The starting design is a 93-residue minibinder modelled against small nuclear ribonucleoprotein F. Its first strand pairs with a target strand, while its third helix lies across the neighbouring surface.

Target sequence: MSLPLNPKPFLNGLTEKPVMVKLKWGMEYKGYLVSVDGYMNMQLANTEEYIDGALSGHLGEVLIRYNNVLYIRGVEEEKEDGKMRE

Starting binder: SPVNEKYDFMIVIQIIKKGLYRVFFWIFDKKERKEVLRVELDGVTFENTDEKADEIERLVKAIPVLSEYDFSKARKVLREMMAYLKKIEEANQ

All structures and binding effects here are computed estimates that only experiments could confirm.

Binder Asp8 forms a salt bridge with target Lys24 and both hydrogen-bonds to and rests against target Trp25. Which way does predicted binding move with D8K? It deteriorates sharply, and the starting design remains the current lead. No reliable pose emerges, but repulsion between the new lysine and target Lys24 is a plausible cause.

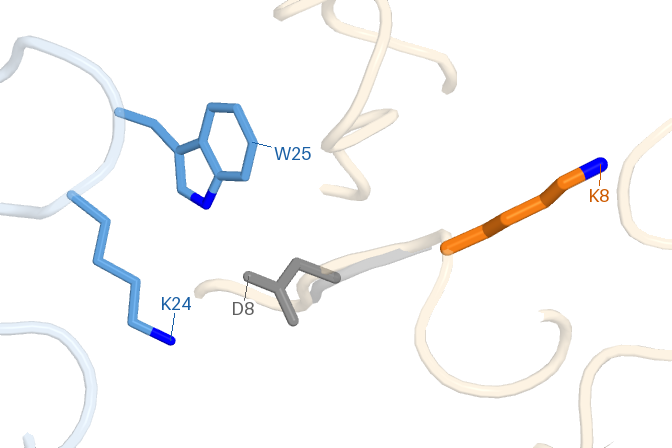
D8K overlaid on the earlier pose near target Lys24 and Trp25, with the old side chain gray, the new one orange and target residues blue. In every panel, a dashed line is a polar contact in that particular model; a bond that most other predictions lack is treated as absent in the text.

Binder Phe9 and Asp29 only graze target Asn68 and Trp25, respectively. Does F9M/D29L tighten or loosen binding? It loosens greatly, by the look of the prediction. The variant cannot be placed with confidence, and such faint original contacts do not explain the loss.

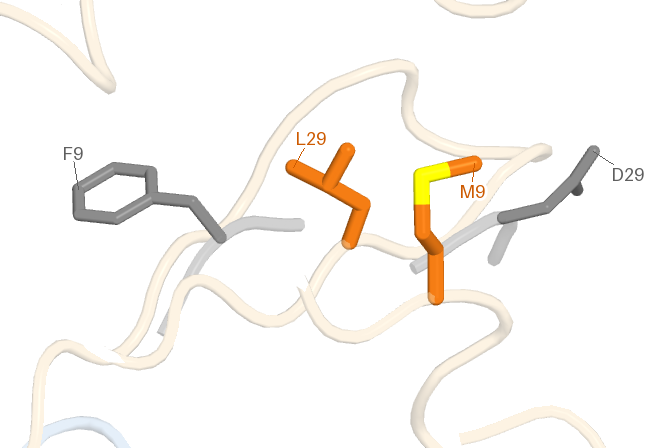
F9M/D29L overlaid on the earlier pose, with no target residue near enough to draw.

On the first strand, binder Met10 touches target Leu23, Met27 and Asn68, and binder Val12 touches target Ile64. True or false: M10Q/V12I would cost some binding? False; it gains predicted binding and becomes the current lead. Binder Gln10 hydrogen-bonds to target Asn68, as does the backbone of binder Phe9. Binder Ile12 adds target Tyr29 and Val62, so its extra carbon may fill a hydrophobic gap, though the pair hides each replacement's share.

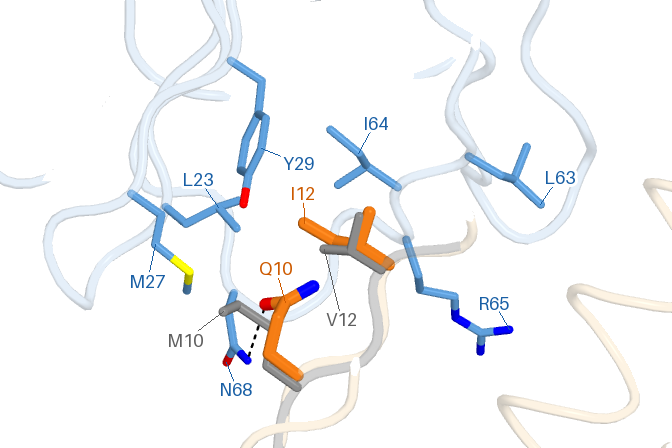
M10Q/V12I among target Leu23, Met27, Tyr29, Ile64 and Asn68.

Binder Ile13 pairs its backbone with target Leu63, while binder Tyr84 hydrogen-bonds to target Ser35 and covers target Asp37, Asn41 and Leu63. Does I13V/Y84E leave affinity intact? No, predicted affinity drops. The backbone pairing survives, but binder Glu84 gives up the ring's packing and brings negative charge near target Asp37, which probably repels it.

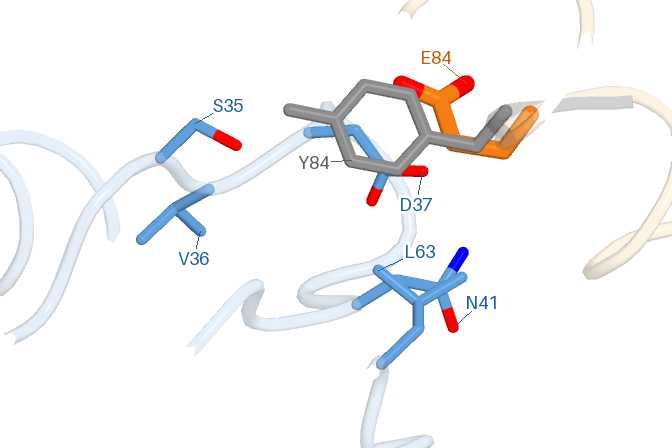
Y84E beside target Ser35, Asp37, Asn41 and Leu63.

Binder Gln10 contacts target Leu23 and Asn68, and binder Met81 reaches from the helix to target Leu63, Ile64 and Arg65. Is Q10I/M81A predicted to improve on the current lead? No, it is a step backward. Binder Ile10 meets target Trp25, Met27 and Asn68 without the hydrogen bond, and binder Ala81 hardly reaches the target. Either the missing bond or a hollow under the helix could be responsible.

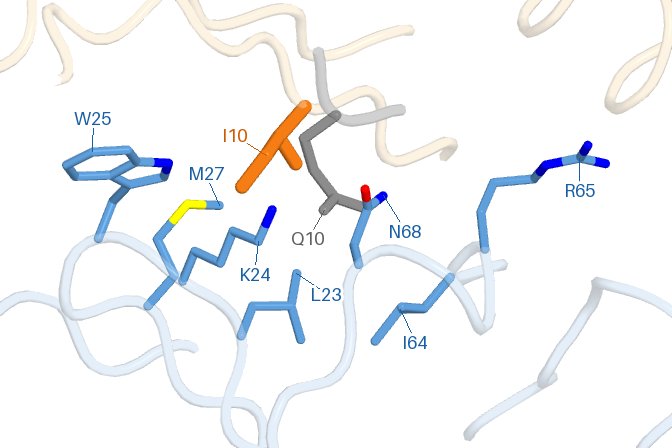
Q10I near target Leu23, Trp25, Met27 and Asn68.

Binder Asp29 brushes target Trp25, and binder Met81 lies against target Leu63, Ile64 and Arg65. In which direction does D29W/M81I shift binding? Computed binding deteriorates severely, with no dependable pose. Branched isoleucine may fit poorly where flexible methionine sits, but both designs that replace binder Asp29 fare badly, so that position is also suspect.

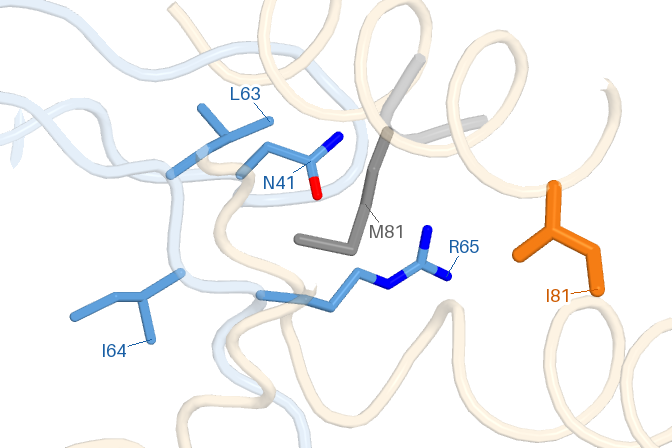
M81I overlaid on the earlier pose near target Asn41, Leu63, Ile64 and Arg65.

Binder Ile15 meets target Glu61 through backbone pairing and packing, and binder Leu85 touches target Leu63. With I15K/L85F, is binding tighter or looser? Tighter, as modelled, and this design becomes the current lead. Binder Lys15 adds a salt bridge to target Glu61, while binder Phe85 spreads over target Glu61, Val62 and Leu63. Complementary charge and broader packing may both contribute.

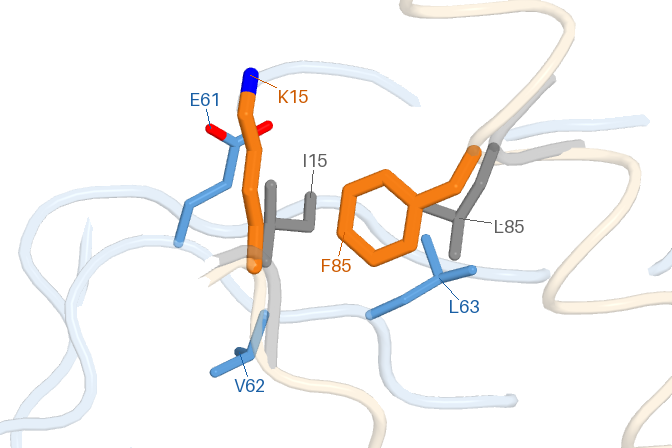
I15K/L85F against target Glu61, Val62 and Leu63.

Binder Ile12 contacts target Tyr29, Val62 and Ile64, and binder Phe85 spans target Glu61 through Leu63. Is it true that I12V/F85L would sacrifice binding? True, predicted binding is lost. Binder Val12 misses target Ile64, and binder Leu85 keeps only target Leu63, suggesting that the smaller side chains underfill this surface.

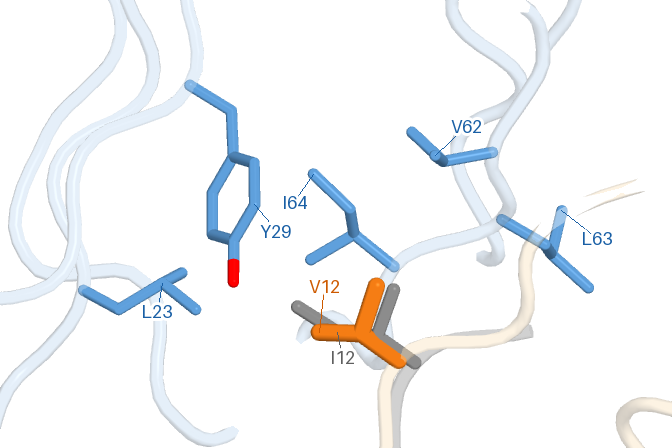
I12V near target Tyr29, Val62 and Ile64.

Binder Lys18 sits in a loop without lasting target contact. Does K18P preserve affinity? Yes, predicted affinity is essentially intact, and the current lead stays. Proline makes no steady contact either, and the loop apparently tolerates its rigidity.

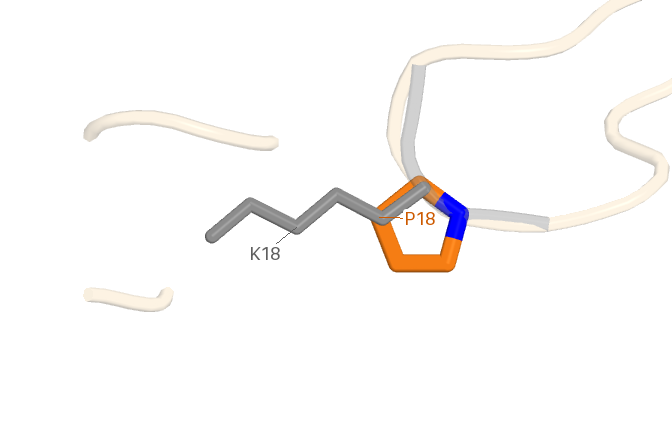
K18P, with no target residue close enough to show.

Binder Ile88, on the third helix, leans on target Gln43. Would you expect I88G to beat the current lead? The prediction is a step backward. Glycine loses that contact, and the salt bridge from binder Lys15 to target Glu61 also disappears. Besides removing a side chain, glycine may destabilize the helix.

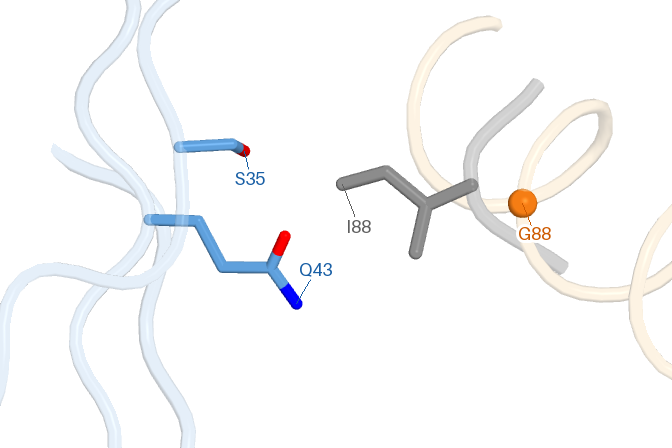
I88G near target Ser35 and Gln43.

Binder Tyr84 hydrogen-bonds to target Ser35 and lies over target Asp37, Asn41 and Leu63. How does binding change with Y84F? Predicted binding moves in neither direction, so tyrosine stays. Phenylalanine covers all four of those residues and target Val36, implying that the ring matters more than its hydroxyl.

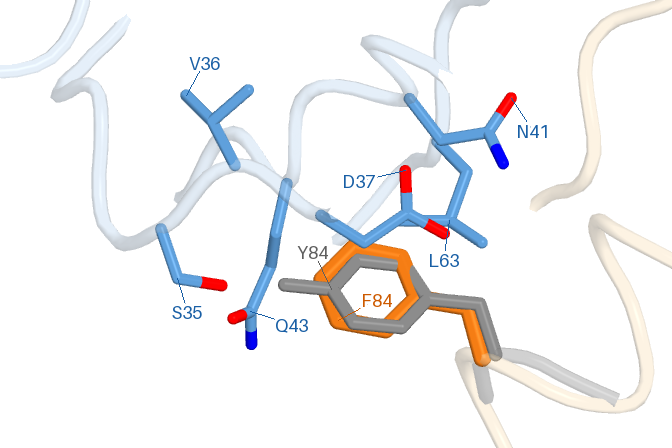
Y84F against target Ser35, Val36, Asp37, Asn41 and Leu63.

Binder Phe28, on the second strand, touches target Trp25 and Met27, while binder Phe85 covers target Glu61 through Leu63. Does F28A/F85L tighten the grip or loosen it? The modelled grip loosens. Binder Ala28 retains only target Trp25, and binder Leu85 only target Leu63. Reduced hydrophobic burial at either site could account for this.

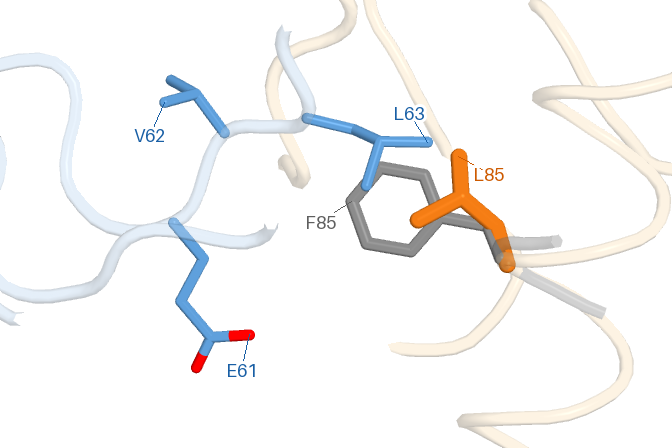
F85L beside target Glu61, Val62 and Leu63.

Binder Lys15 forms a salt bridge with target Glu61, whereas binder Thr49, on the second helix, has no regular target partner. True or false: K15I/T49L would cost binding? True, and the predicted loss is large. Binder Ile15 keeps the backbone pairing without the salt bridge, and binder Phe85 loses touch with target Glu61. The missing charge probably matters, though T49L might also disturb the binder's fold.

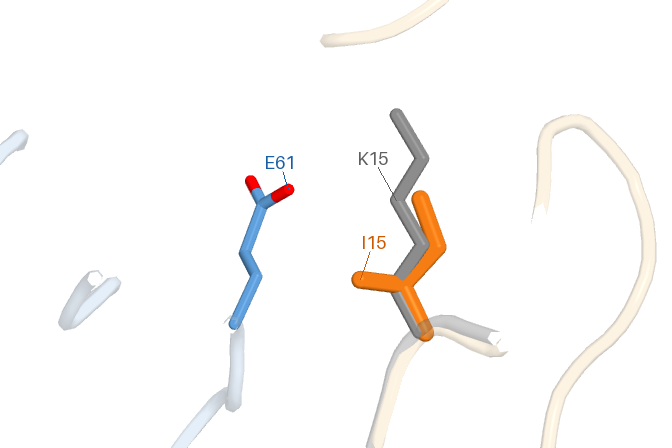
K15I next to target Glu61.

Binder Lys15 pairs with target Glu61, and binder Arg33 hydrogen-bonds to the backbone of target Lys24. Does affinity survive K15H/R33Q? Yes, computed affinity is about the same, and the current lead is kept. Binder Gln33 merely skims target Trp25, but binder His15 keeps the backbone pairing and adds a hydrogen bond to target Glu61, perhaps standing in for the salt bridge.

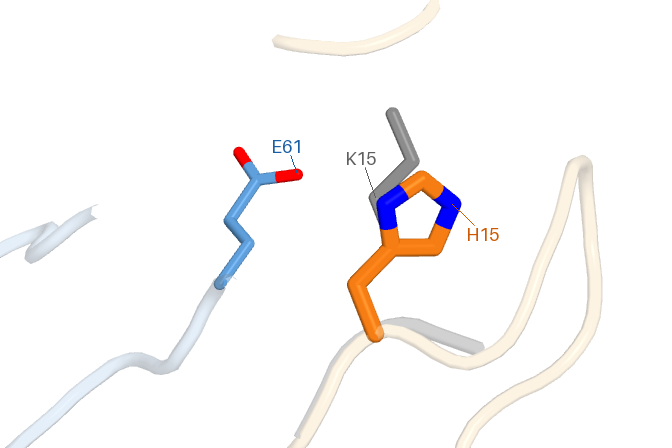
K15H next to target Glu61.

Binder Glu80 touches target Tyr39 and forms a salt bridge with target Arg65, one helical turn from binder Tyr84 on its patch around target Asp37. Is E80Y/Y84I a predicted improvement? No, it is a setback. Binder Tyr80 hydrogen-bonds to target Asp37 but forfeits the salt bridge, and binder Ile84 reaches only target Asn41 and Leu63. The new bond seemingly cannot repay those losses.

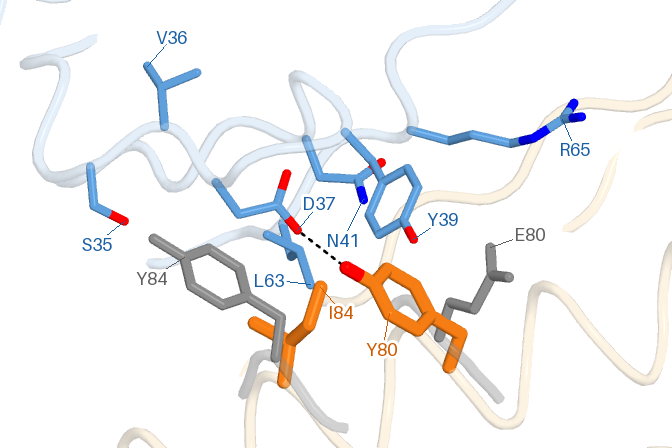
E80Y/Y84I near target Asp37, Tyr39, Asn41, Leu63 and Arg65.

Binder Trp26 rests on target Met27, and binder Phe85 on target Glu61 through Leu63. Which way does W26Y/F85L take binding? Predicted binding deteriorates. Binder Tyr26 still meets target Met27, while binder Leu85 again holds only target Leu63, making the lost phenylalanine the likelier cause.

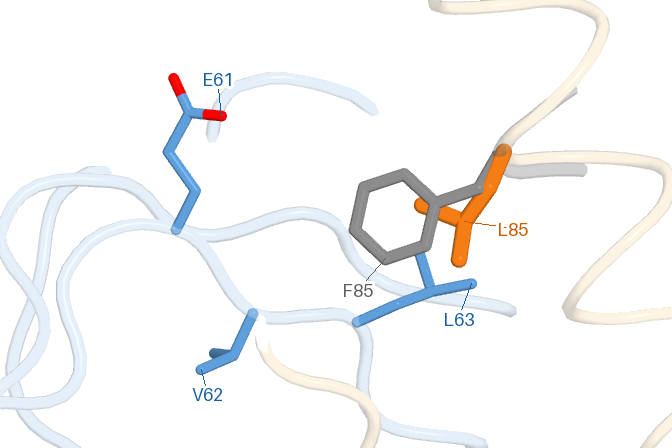
F85L against target Glu61, Val62 and Leu63.

Binder Gln10 touches target Leu23 and hydrogen-bonds to target Asn68. With Q10M, is binding tightened or loosened? Tightened, according to the prediction, and this becomes the current lead. Methionine nestles among target Leu23, Trp25, Met27 and Asn68. That largely nonpolar packing appears to outweigh the lost hydrogen bonds to target Asn68 and the lost salt bridge between binder Asp8 and target Lys24. It also suggests that V12I drives the earlier gain from M10Q/V12I.

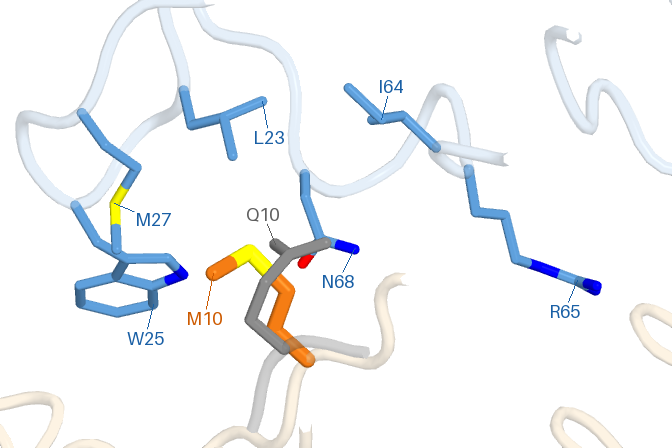
Q10M among target Leu23, Trp25, Met27 and Asn68.

Binder Lys15 holds target Glu61, and binder Met81 now contacts just target Leu63. Is it true that K15N/M81W would give up binding? True, much of the predicted binding is lost. Binder Asn15 loses both the salt bridge and the backbone pairing, while binder Trp81 gains no new partner. Its bulk may push the paired strands apart.

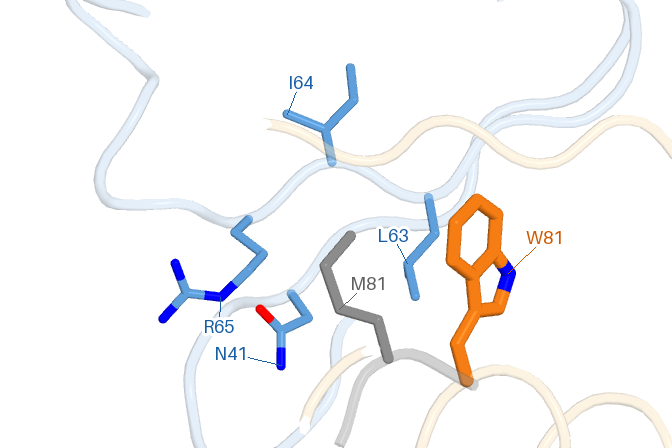
M81W near target Asn41, Leu63, Ile64 and Arg65.

Binder Asp8 now only leans on target Trp25, and binder Ile13 pairs with the backbone of target Leu63. Does D8E/I13M leave affinity intact? Yes, expected affinity holds about level, so the current lead stands. Binder Glu8 reaches target Lys24 for a salt bridge, with no evident net benefit. Binder Met13 preserves the backbone bond, which presumably depends little on the side chain.

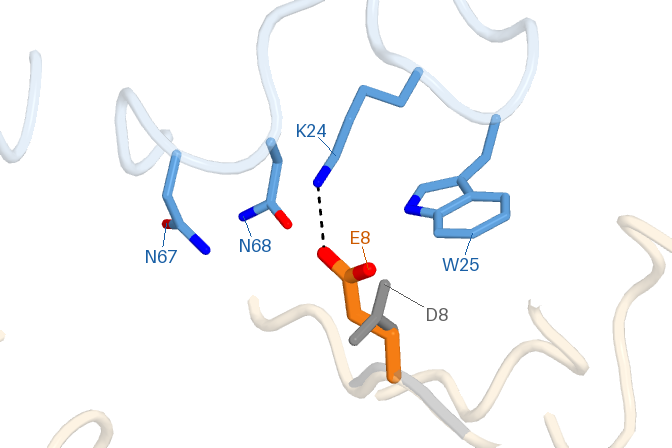
D8E near target Lys24, Trp25, Asn67 and Asn68.

The best design overall is the one produced by Q10M. It differs from the start by V12I/I15K/L85F and is predicted to bind far better, with a confidently modelled interface.

Final binder: SPVNEKYDFMIIIQKIKKGLYRVFFWIFDKKERKEVLRVELDGVTFENTDEKADEIERLVKAIPVLSEYDFSKARKVLREMMAYFKKIEEANQ

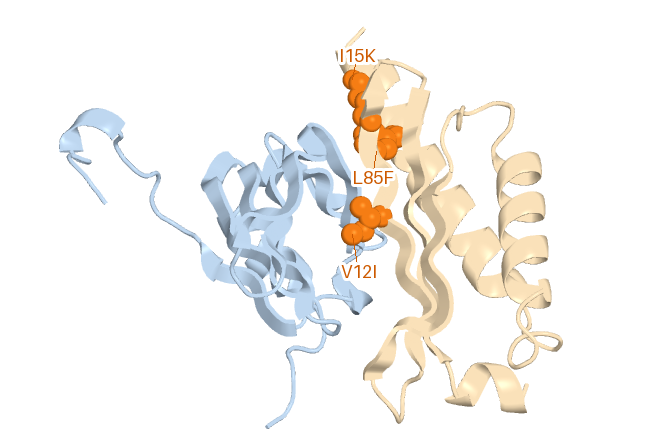
The final complex, with the target pale blue, the binder pale orange and the side chains of V12I/I15K/L85F as orange spheres.

The predictions favor a binder whose first strand pairs with target Leu63 and Glu61 through the backbone at positions 13 and 15. Along that strand, they prefer methionine at 10 and isoleucine at 12 for hydrophobic packing, an acidic residue at 8 near target Lys24, and lysine at 15 facing target Glu61, with histidine a possible alternative. On the binder's third helix, they favor glutamate at 80 opposite target Arg65, methionine at 81, tyrosine or phenylalanine at 84, phenylalanine at 85 and isoleucine at 88.

The clearest predicted liabilities in the binder are lysine at 8 and glycine at 88. Paired replacements also argue, less directly, against negative charge at 84, shrinking the side chains at 12, 28 or 85, and replacing binder Asp29 or Met81.